Recognition of a UTRA domain-containing protein by a nanobody

Target, a UTRA domain-containing protein from Lactobacillus helsingborgensis: MAESGWIETGRIHYGSDNPYYFEIYHFEKEYLPETLNRNFSEESLRVFLDKTYNIQWSYALQESHSIVSDKQISELLKVEQGTLILWIKRVSFDIHDSPREYVNTYYLADKYYLEIELTI

Starting nanobody: EVQLVESGGGVVQPGGSLRLSCAASGSDLRPIIAAWYRQAPGKQRELVALIAEGDFIFSADSVKGRFTISRVNAKDTVYLQMNSLRPEDTALYYCYMLLKIRGEYDDYWGQGTLVTVSS

Structure prediction before any mutation:
Amino acid sequence: MAESGWIETGRIHYGSDNPYYFEIYHFEKEYLPETLNRNFSEESLRVFLDKTYNIQWSYALQESHSIVSDKQISELLKVEQGTLILWIKRVSFDIHDSPREYVNTYYLADKYYLEIELTI
Amino acid sequence: EVQLVESGGGVVQPGGSLRLSCAASGSDLRPIIAAWYRQAPGKQRELVALIAEGDFIFSADSVKGRFTISRVNAKDTVYLQMNSLRPEDTALYYCYMLLKIRGEYDDYWGQGTLVTVSS
Repeated sequence: MAESGWIETGRIHYGSDNPYYFEIYHFEKEYLPETLNRNFSEESLRVFLDKTYNIQWSYALQESHSIVSDKQISELLKVEQGTLILWIKRVSFDIHDSPREYVNTYYLADKYYLEIELTI
Repeated sequence: EVQLVESGGGVVQPGGSLRLSCAASGSDLRPIIAAWYRQAPGKQRELVALIAEGDFIFSADSVKGRFTISRVNAKDTVYLQMNSLRPEDTALYYCYMLLKIRGEYDDYWGQGTLVTVSS
């Protein structure tokens, strides 16, 4: 009966043999077995959750920060301390305005960029 | 068992201020997400403001500049400072928290505190 509740999980993503970024996810435990058995990108996870669990995503709130890597981040990403990191924080909501995901992602800044299209 | 207790609601004139508070009962709590929602009669519940670990703070456009969500570090209490109140702010205000408790993560809702803005 531990289907209610949430979990925190960390994942490191690799390009070839080198870490590319890592993320710390918070999401509901109900999805844990499926999440562990699949290799997802962050966007693929949301699509999977919608299709499998009918979360019906509506919007997300995101902050993007430039930071330099501390010892812990540097060890995880196999880079020198002081390396430029793009740190993205996001909370994602369903159509009922309920938070269903909170994620922190740390990208090597020279390997990733944000593309944003703005409409008037 | 964890309970969220809201307080600070009441009746206030337009232009007035109220401060809502929400305390989580229990020990060894770490708030991951805390938020205030509101629901006016006949309307859907809507997010008013949110604060998450790492100083992630958001306020809805309708209250931006007037309402401020905050928390006191090392405490299980979250506040909503509501200034320049308008009649359309009248609603039942709910506290929401995603909490870490002894290695477990779960979310909780309060029972709500009523805010009425009328002359």

The site lay mostly on strands. The binder's CDR3 ran alongside target Gly5 to Glu8, CDR1 reached target His26 and Tyr102, and CDR2 covered target Leu61, Lys89, Val91 and Phe93. The framework met the target loop around Asp97. Numbering is sequential along each chain and follows no antibody scheme.

All structures were predicted, and the binding outcomes were computed from their interfaces rather than measured. Each variant was made from, and compared with, the best design so far, called the incumbent.

1. With Y105F applied, predicted binding was maintained. This CDR3 residue lost its hydrogen bond to target Glu8 and its contact with Ile7, but kept its backbone pairing with Trp6 and its packing against Trp6, Glu8 and His26. The hydroxyl thus appeared dispensable. The starting design remained the incumbent.

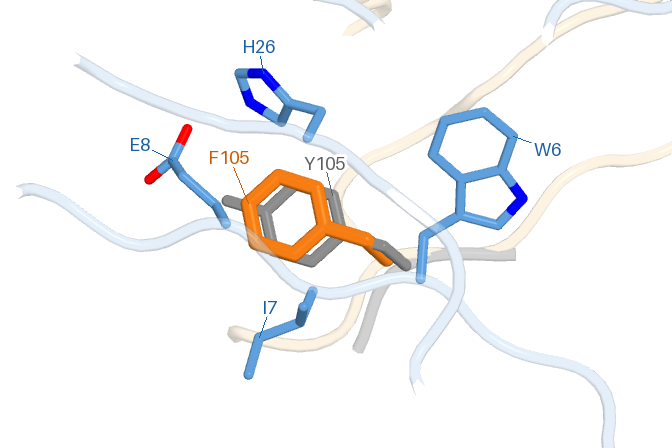
Y105F, with the old side chain gray, the new one orange, and target Trp6, Ile7, Glu8 and His26 blue. Throughout, dashed lines are the polar contacts of just the one model drawn; the text counts only contacts that most of the models share.

2. When the binder acquired F56W/E104V/D106F, the complex was predicted to be less stable. Binder Phe56 had rested against target Leu61 to Glu63, Lys89 and Val91, while binder Glu104 paired with target Lys29 and binder Asp106 touched target Gly5. The variant could not be placed reliably, leaving the cause open.

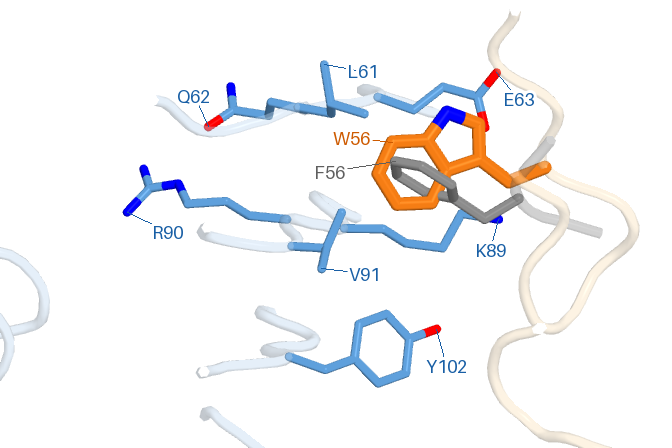
F56W beside target Leu61 to Glu63 and Lys89 to Val91.

3. Once R30Q/L50S/F58K/Y96F was made, the modelled grip was far looser than the incumbent's. No dependable pose emerged. Polar replacements for binder Leu50 and Phe58 plausibly suited the target's hydrophobic Leu61, Val91 and Phe93 poorly, although the arginine that paired with target Glu8 was also gone.

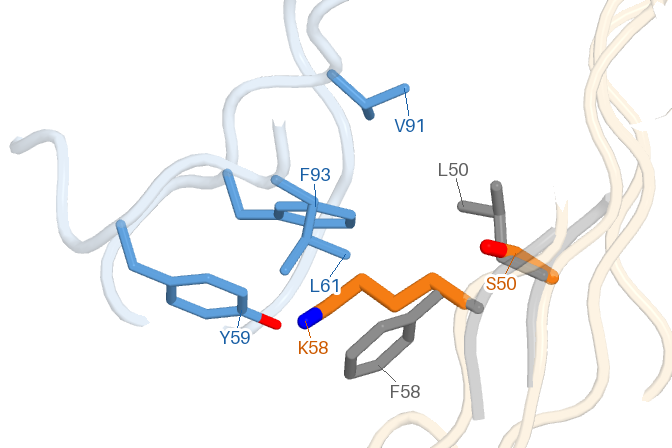
F58K and L50S, laid onto the earlier pose, near target Tyr59, Leu61, Val91 and Phe93.

4. Introduced together, I33T/G54Y/L98Y was neutral for predicted binding. The pose shifted: binder Thr33 hydrogen-bonded to target Trp6 and Tyr102, binder Tyr54 met target Glu8 and His26, and binder Tyr98 bonded to target Glu28. Losses, including binder Arg30's salt bridge, may have offset these gains.

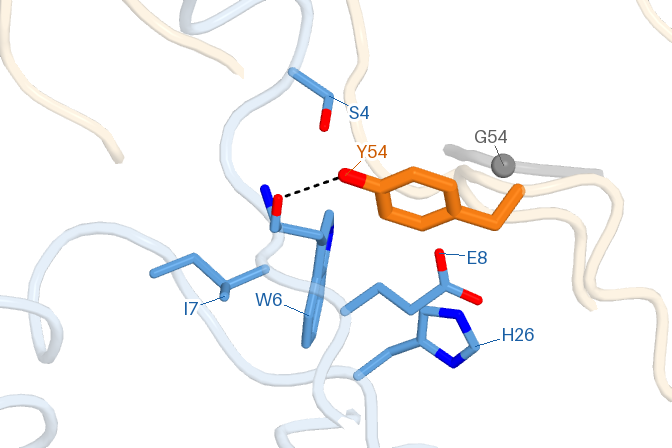
G54Y near target Trp6, Glu8 and His26, with the old binder laid onto the new pose.

5. With L50T/F58Y/Y105H/D106N applied, predicted binding was greatly reduced. The mutations altered both CDR2's cover of the hydrophobic patch and CDR3's contact with target Gly5 to Glu8. Without a trustworthy pose, neither region could be singled out.

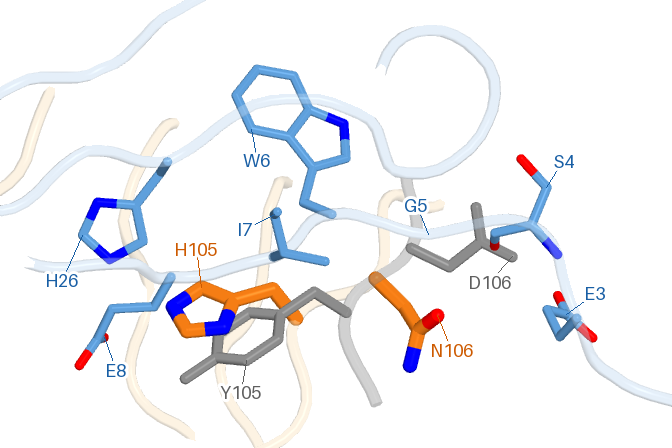
Y105H and D106N beside target Glu3 to Glu8 and His26.

6. With F58I/E104T/Y105P in the binder, the modelled complex was about as stable as before. Binder Ile58 reached target Val91 and Phe93 as well as Leu61, perhaps compensating for the lost salt bridge to Lys29. Binder Pro105 gave up target Glu8 and His26 but preserved the backbone bond to Trp6. The starting design still stood.

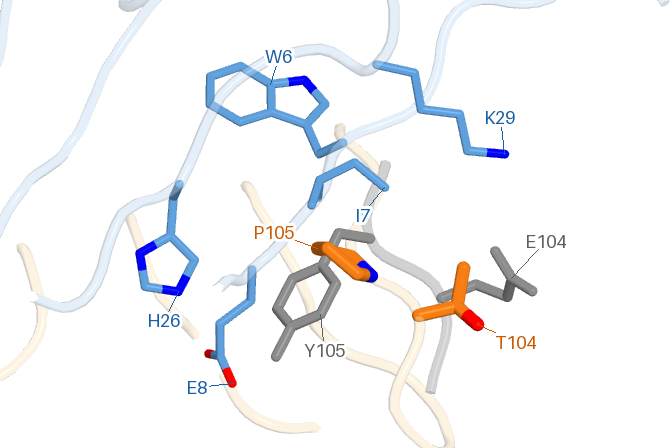
Y105P and E104T near target Trp6, Ile7, Glu8, His26 and Lys29.

7. Once F56M/Y105F/D106W/D107S was made, the binder was predicted to grip more tightly, and it became the incumbent. Binder Trp106 spread over target Glu3, Ser4 and Gly5, where aspartate had met only Gly5. Binder Ser107, replacing a marginal contact, paired its backbone with target Ser4 and hydrogen-bonded to Trp6. Binder Met56 kept most of phenylalanine's contacts. Longer pairing along the strand probably helped, though no mutation was isolated as the cause.

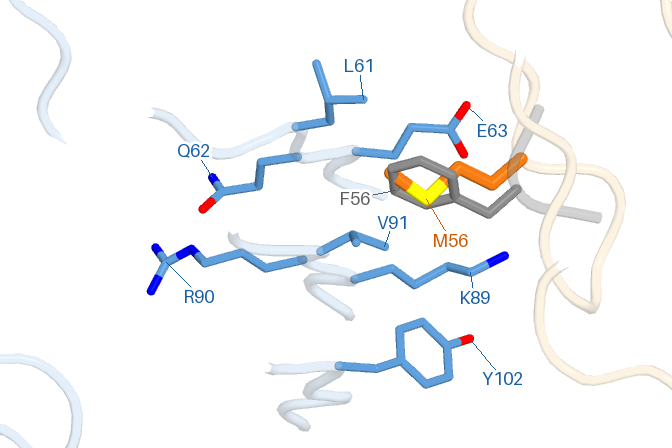
F56M beside target Leu61, Gln62, Glu63 and Lys89.

8. Introduced into this incumbent, I33V/Y96T/L98H was a large predicted setback. Binder Ile33 had contacted target Val91 and Tyr102, while binder Tyr96 and Leu98 lay against target Pro99 and Trp6. Smaller or more polar residues may have undone this packing, but the pose was too uncertain to tell.

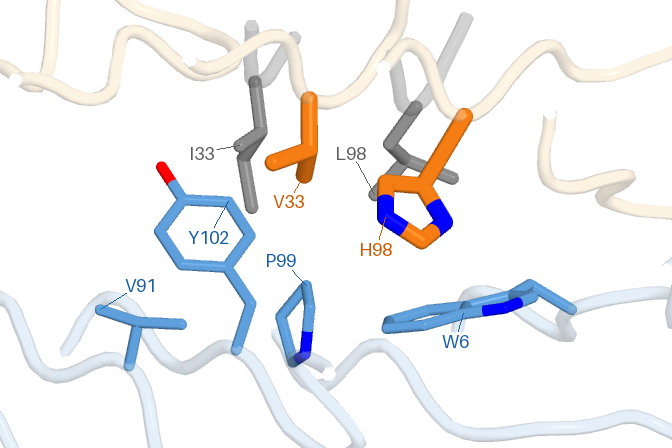
L98H and I33V near target Trp6, Val91, Pro99 and Tyr102.

9. With M56F/F105Y/W106L applied, computed binding was reduced. The restored aromatic residues regained contacts, yet binder Leu106 only grazed target Ser4 and Gly5, and binder Ser107 lost its hold on target Trp6. Since the exchange at 105 had been neutral alone, losing the broad indole seemed a likely cause, with position 56 not excluded.

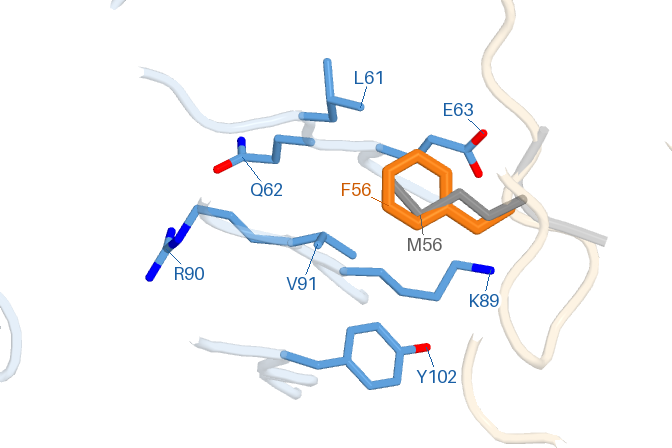
M56F beside target Leu61 to Glu63 and Lys89 to Val91.

10. When the binder acquired L98R, the predicted complex became less stable. Arginine still lay against target Trp6 and added hydrogen bonds to His26 and the Pro99 backbone. However, binder Ile33 left target Val91, and binder Trp109 lost its backbone bond to target Ala2. These losses, or the cost of burying a charge, may have outweighed the new bonds.

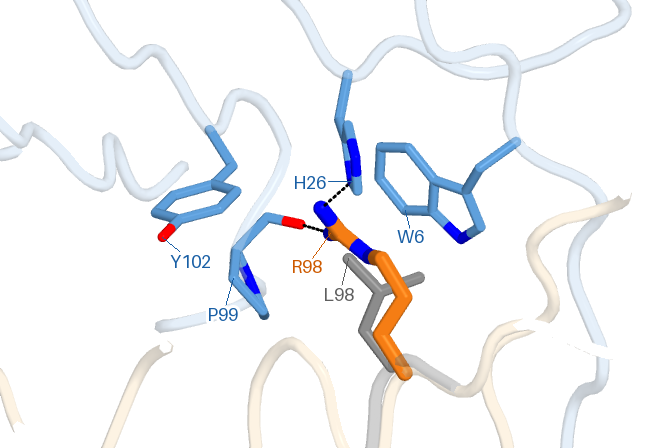
L98R among target Trp6, His26, Pro99 and Tyr102.

11. Once L29I/I32L/Y108M was made, the modelled grip tightened, and all three mutations were carried forward. Binder Leu32 reached target His26 in addition to Tyr102, and binder Leu98 gained contact with target Tyr102. Binder Met108 touched target Glu3 as tyrosine had, while binder Ile29 made no lasting contact. Better packing around the target's rings was a plausible explanation.

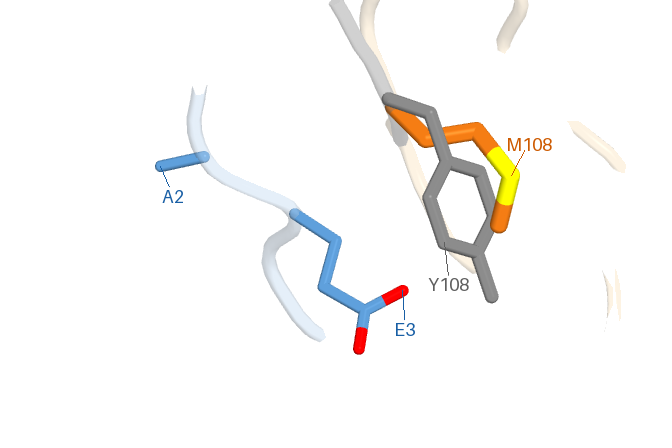
Y108M beside target Ala2 and Glu3.

12. Introduced next, L32E/A52V/F58G/Y96L was a setback for predicted binding. Binder Glu32 hydrogen-bonded to target Tyr102 but lost His26, and binder Gly58 left target Leu61 almost untouched. Binder Val52 gained packing against target Lys89 and Tyr102, and binder Leu96 retained target Pro99. The loss of nonpolar cover may have dominated.

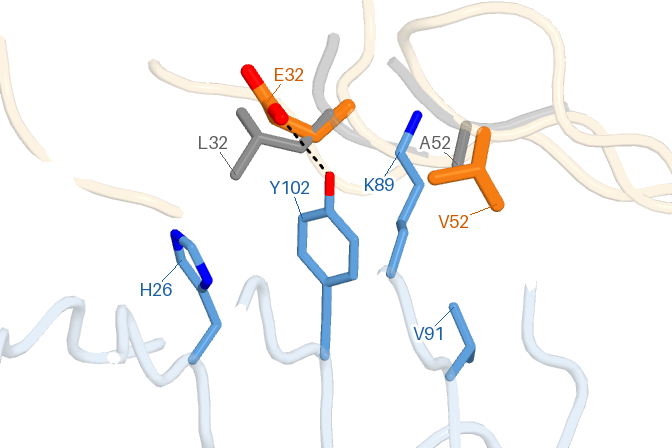
L32E and A52V near target His26, Lys89, Val91 and Tyr102.

13. With A52E/F58I/Y96F/L98Y applied, predicted binding fell. Binder Glu52 formed a salt bridge with target Lys89, and binder Tyr98 hydrogen-bonded to target His26. Those same target residues lost contacts with binder Glu53 and Leu32, respectively, so the new interactions may merely have displaced old ones. The contacts did not clearly explain the decline.

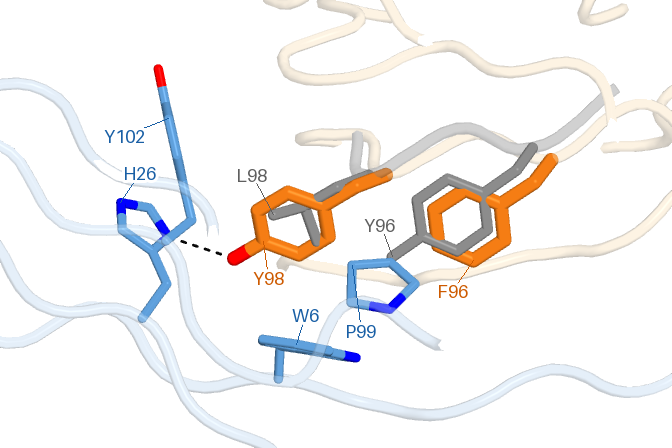
L98Y and Y96F among target Trp6, His26, Pro99 and Tyr102.

14. When the binder acquired A52V alone, the complex was predicted to be more stable, and this variant became the incumbent. Alanine had scarcely reached target Tyr102, whereas valine fitted against both Tyr102 and Lys89, apparently filling a small gap. Binder Glu53 also gained a hydrogen bond to target Tyr102. The accompanying mutations in variant 12 had probably masked this benefit.

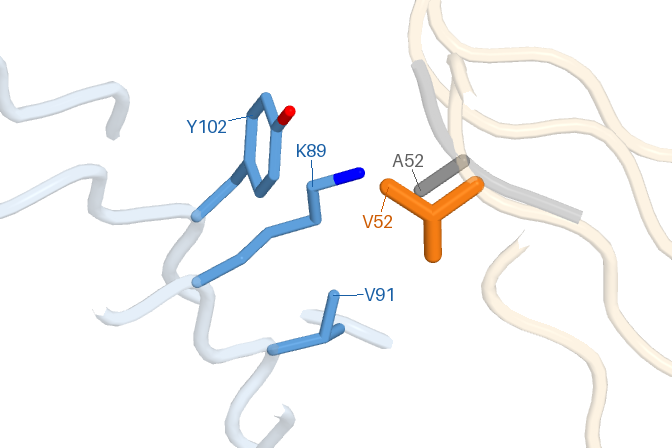
A52V beside target Lys89, Val91 and Tyr102.

15. Once L32N/L50F/D55Y/Y96P was made, the expected grip was far looser. Binder Leu32, Leu50 and Tyr96 had together covered target His26, Tyr102, Phe93 and Pro99. Proline may also have distorted the base of CDR3, but no credible pose was available to check this.

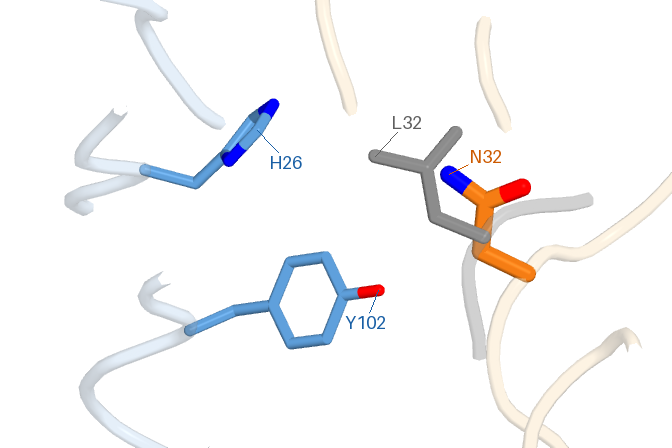
L32N beside target His26 and Tyr102.

16. Introduced into the incumbent, V52A/W106D/S107D was a major setback for modelled binding. These reversions removed valine's packing, tryptophan's cover of target Glu3 to Gly5, and the backbone bonds to target Ser4 and Ala2. Two aspartates near target Glu3 may also have been electrostatically unfavorable.

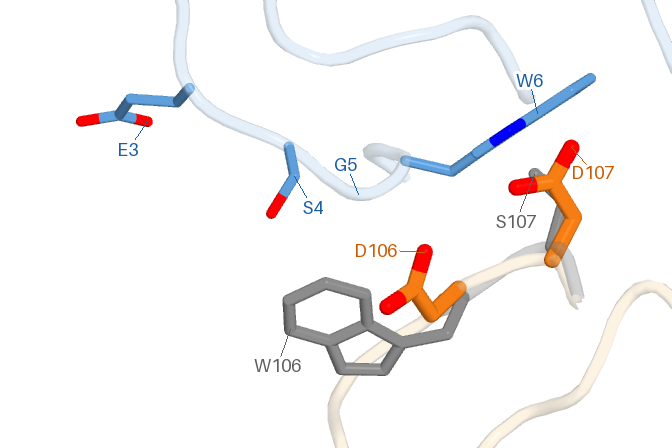
S107D and W106D along target Glu3 to Trp6.

17. With F58Y applied, predicted binding was essentially maintained, and the incumbent stayed. Either ring rested on target Leu61, suggesting that the hydroxyl added little. The hydrogen bond from binder Glu53 to target Tyr102 disappeared without evident cost.

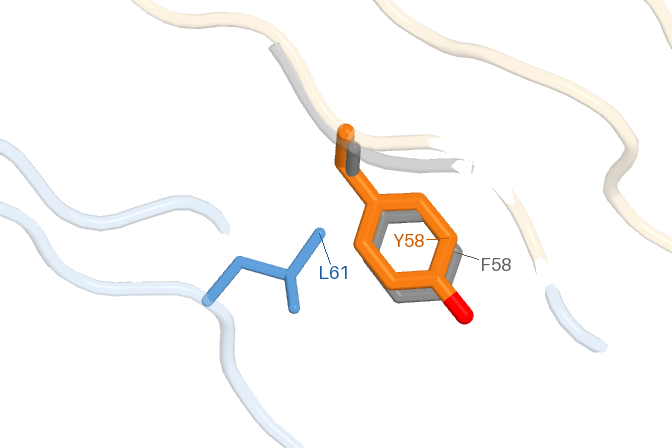
F58Y beside target Leu61.

18. When the binder acquired I33Y/G54Y/M56K/F58L, the computed complex was far less stable, and its geometry was unreliable. Binder Tyr33 may have crowded target Val91 and Tyr102, where isoleucine had fitted, and binder Lys56 may have been repelled by target Lys89.

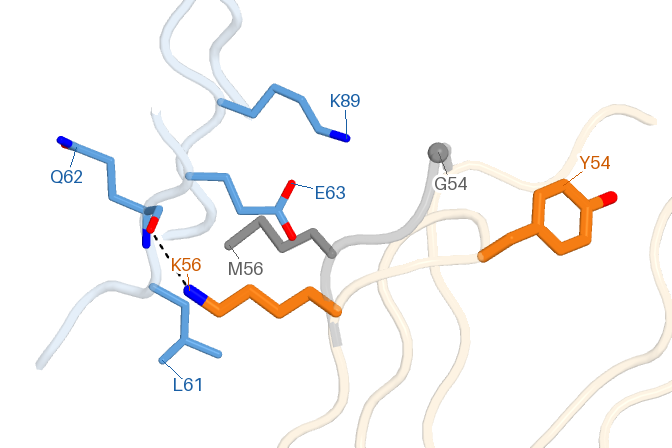
M56K and G54Y near target Leu61, Gln62, Glu63 and Lys89.

The best design overall was variant 14: EVQLVESGGGVVQPGGSLRLSCAASGSDIRPLIAAWYRQAPGKQRELVALIVEGDMIFSADSVKGRFTISRVNAKDTVYLQMNSLRPEDTALYYCYMLLKIRGEFWSMWGQGTLVTVSS

It carried L29I/I32L/A52V/F56M/Y105F/D106W/D107S/Y108M and was predicted to bind far better than the starting nanobody, with moderate confidence in its modelled interface.

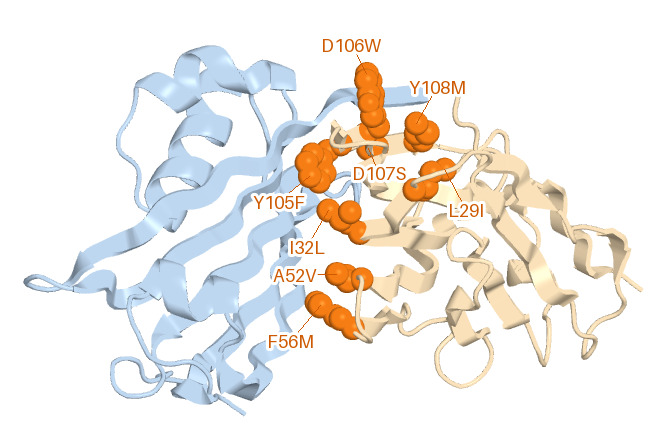
The final complex, with the target pale blue, the binder pale orange and side chains that differ from the start as orange spheres.

The predictions favored a binder whose backbone paired with target Ala2, Ser4 and Trp6 through positions 109, 107 and 105. That pairing went with a broad tryptophan at binder position 106 and a small serine at 107, while tyrosine and phenylalanine served equally at 105. Around target Tyr102 they favored the binder's aliphatic Leu32, Ile33, Val52 and Leu98, with single mutations supporting the last two. Binder Leu50, Met56 and an aromatic residue at 58 covered the patch around target Leu61 and Phe93. Binder Tyr96 lay on target Pro99, and framework Tyr37 and Leu47 held target Asp97.

The predictions disfavored arginine at binder position 98. On the weaker evidence of combined mutations, they also disfavored aspartates at 106 and 107, polar residues at 32 and 50, and lysine at 56 or 58. Added side-chain hydrogen bonds and salt bridges did not reliably improve predicted binding, whereas close nonpolar fit and extended backbone pairing accompanied the gains.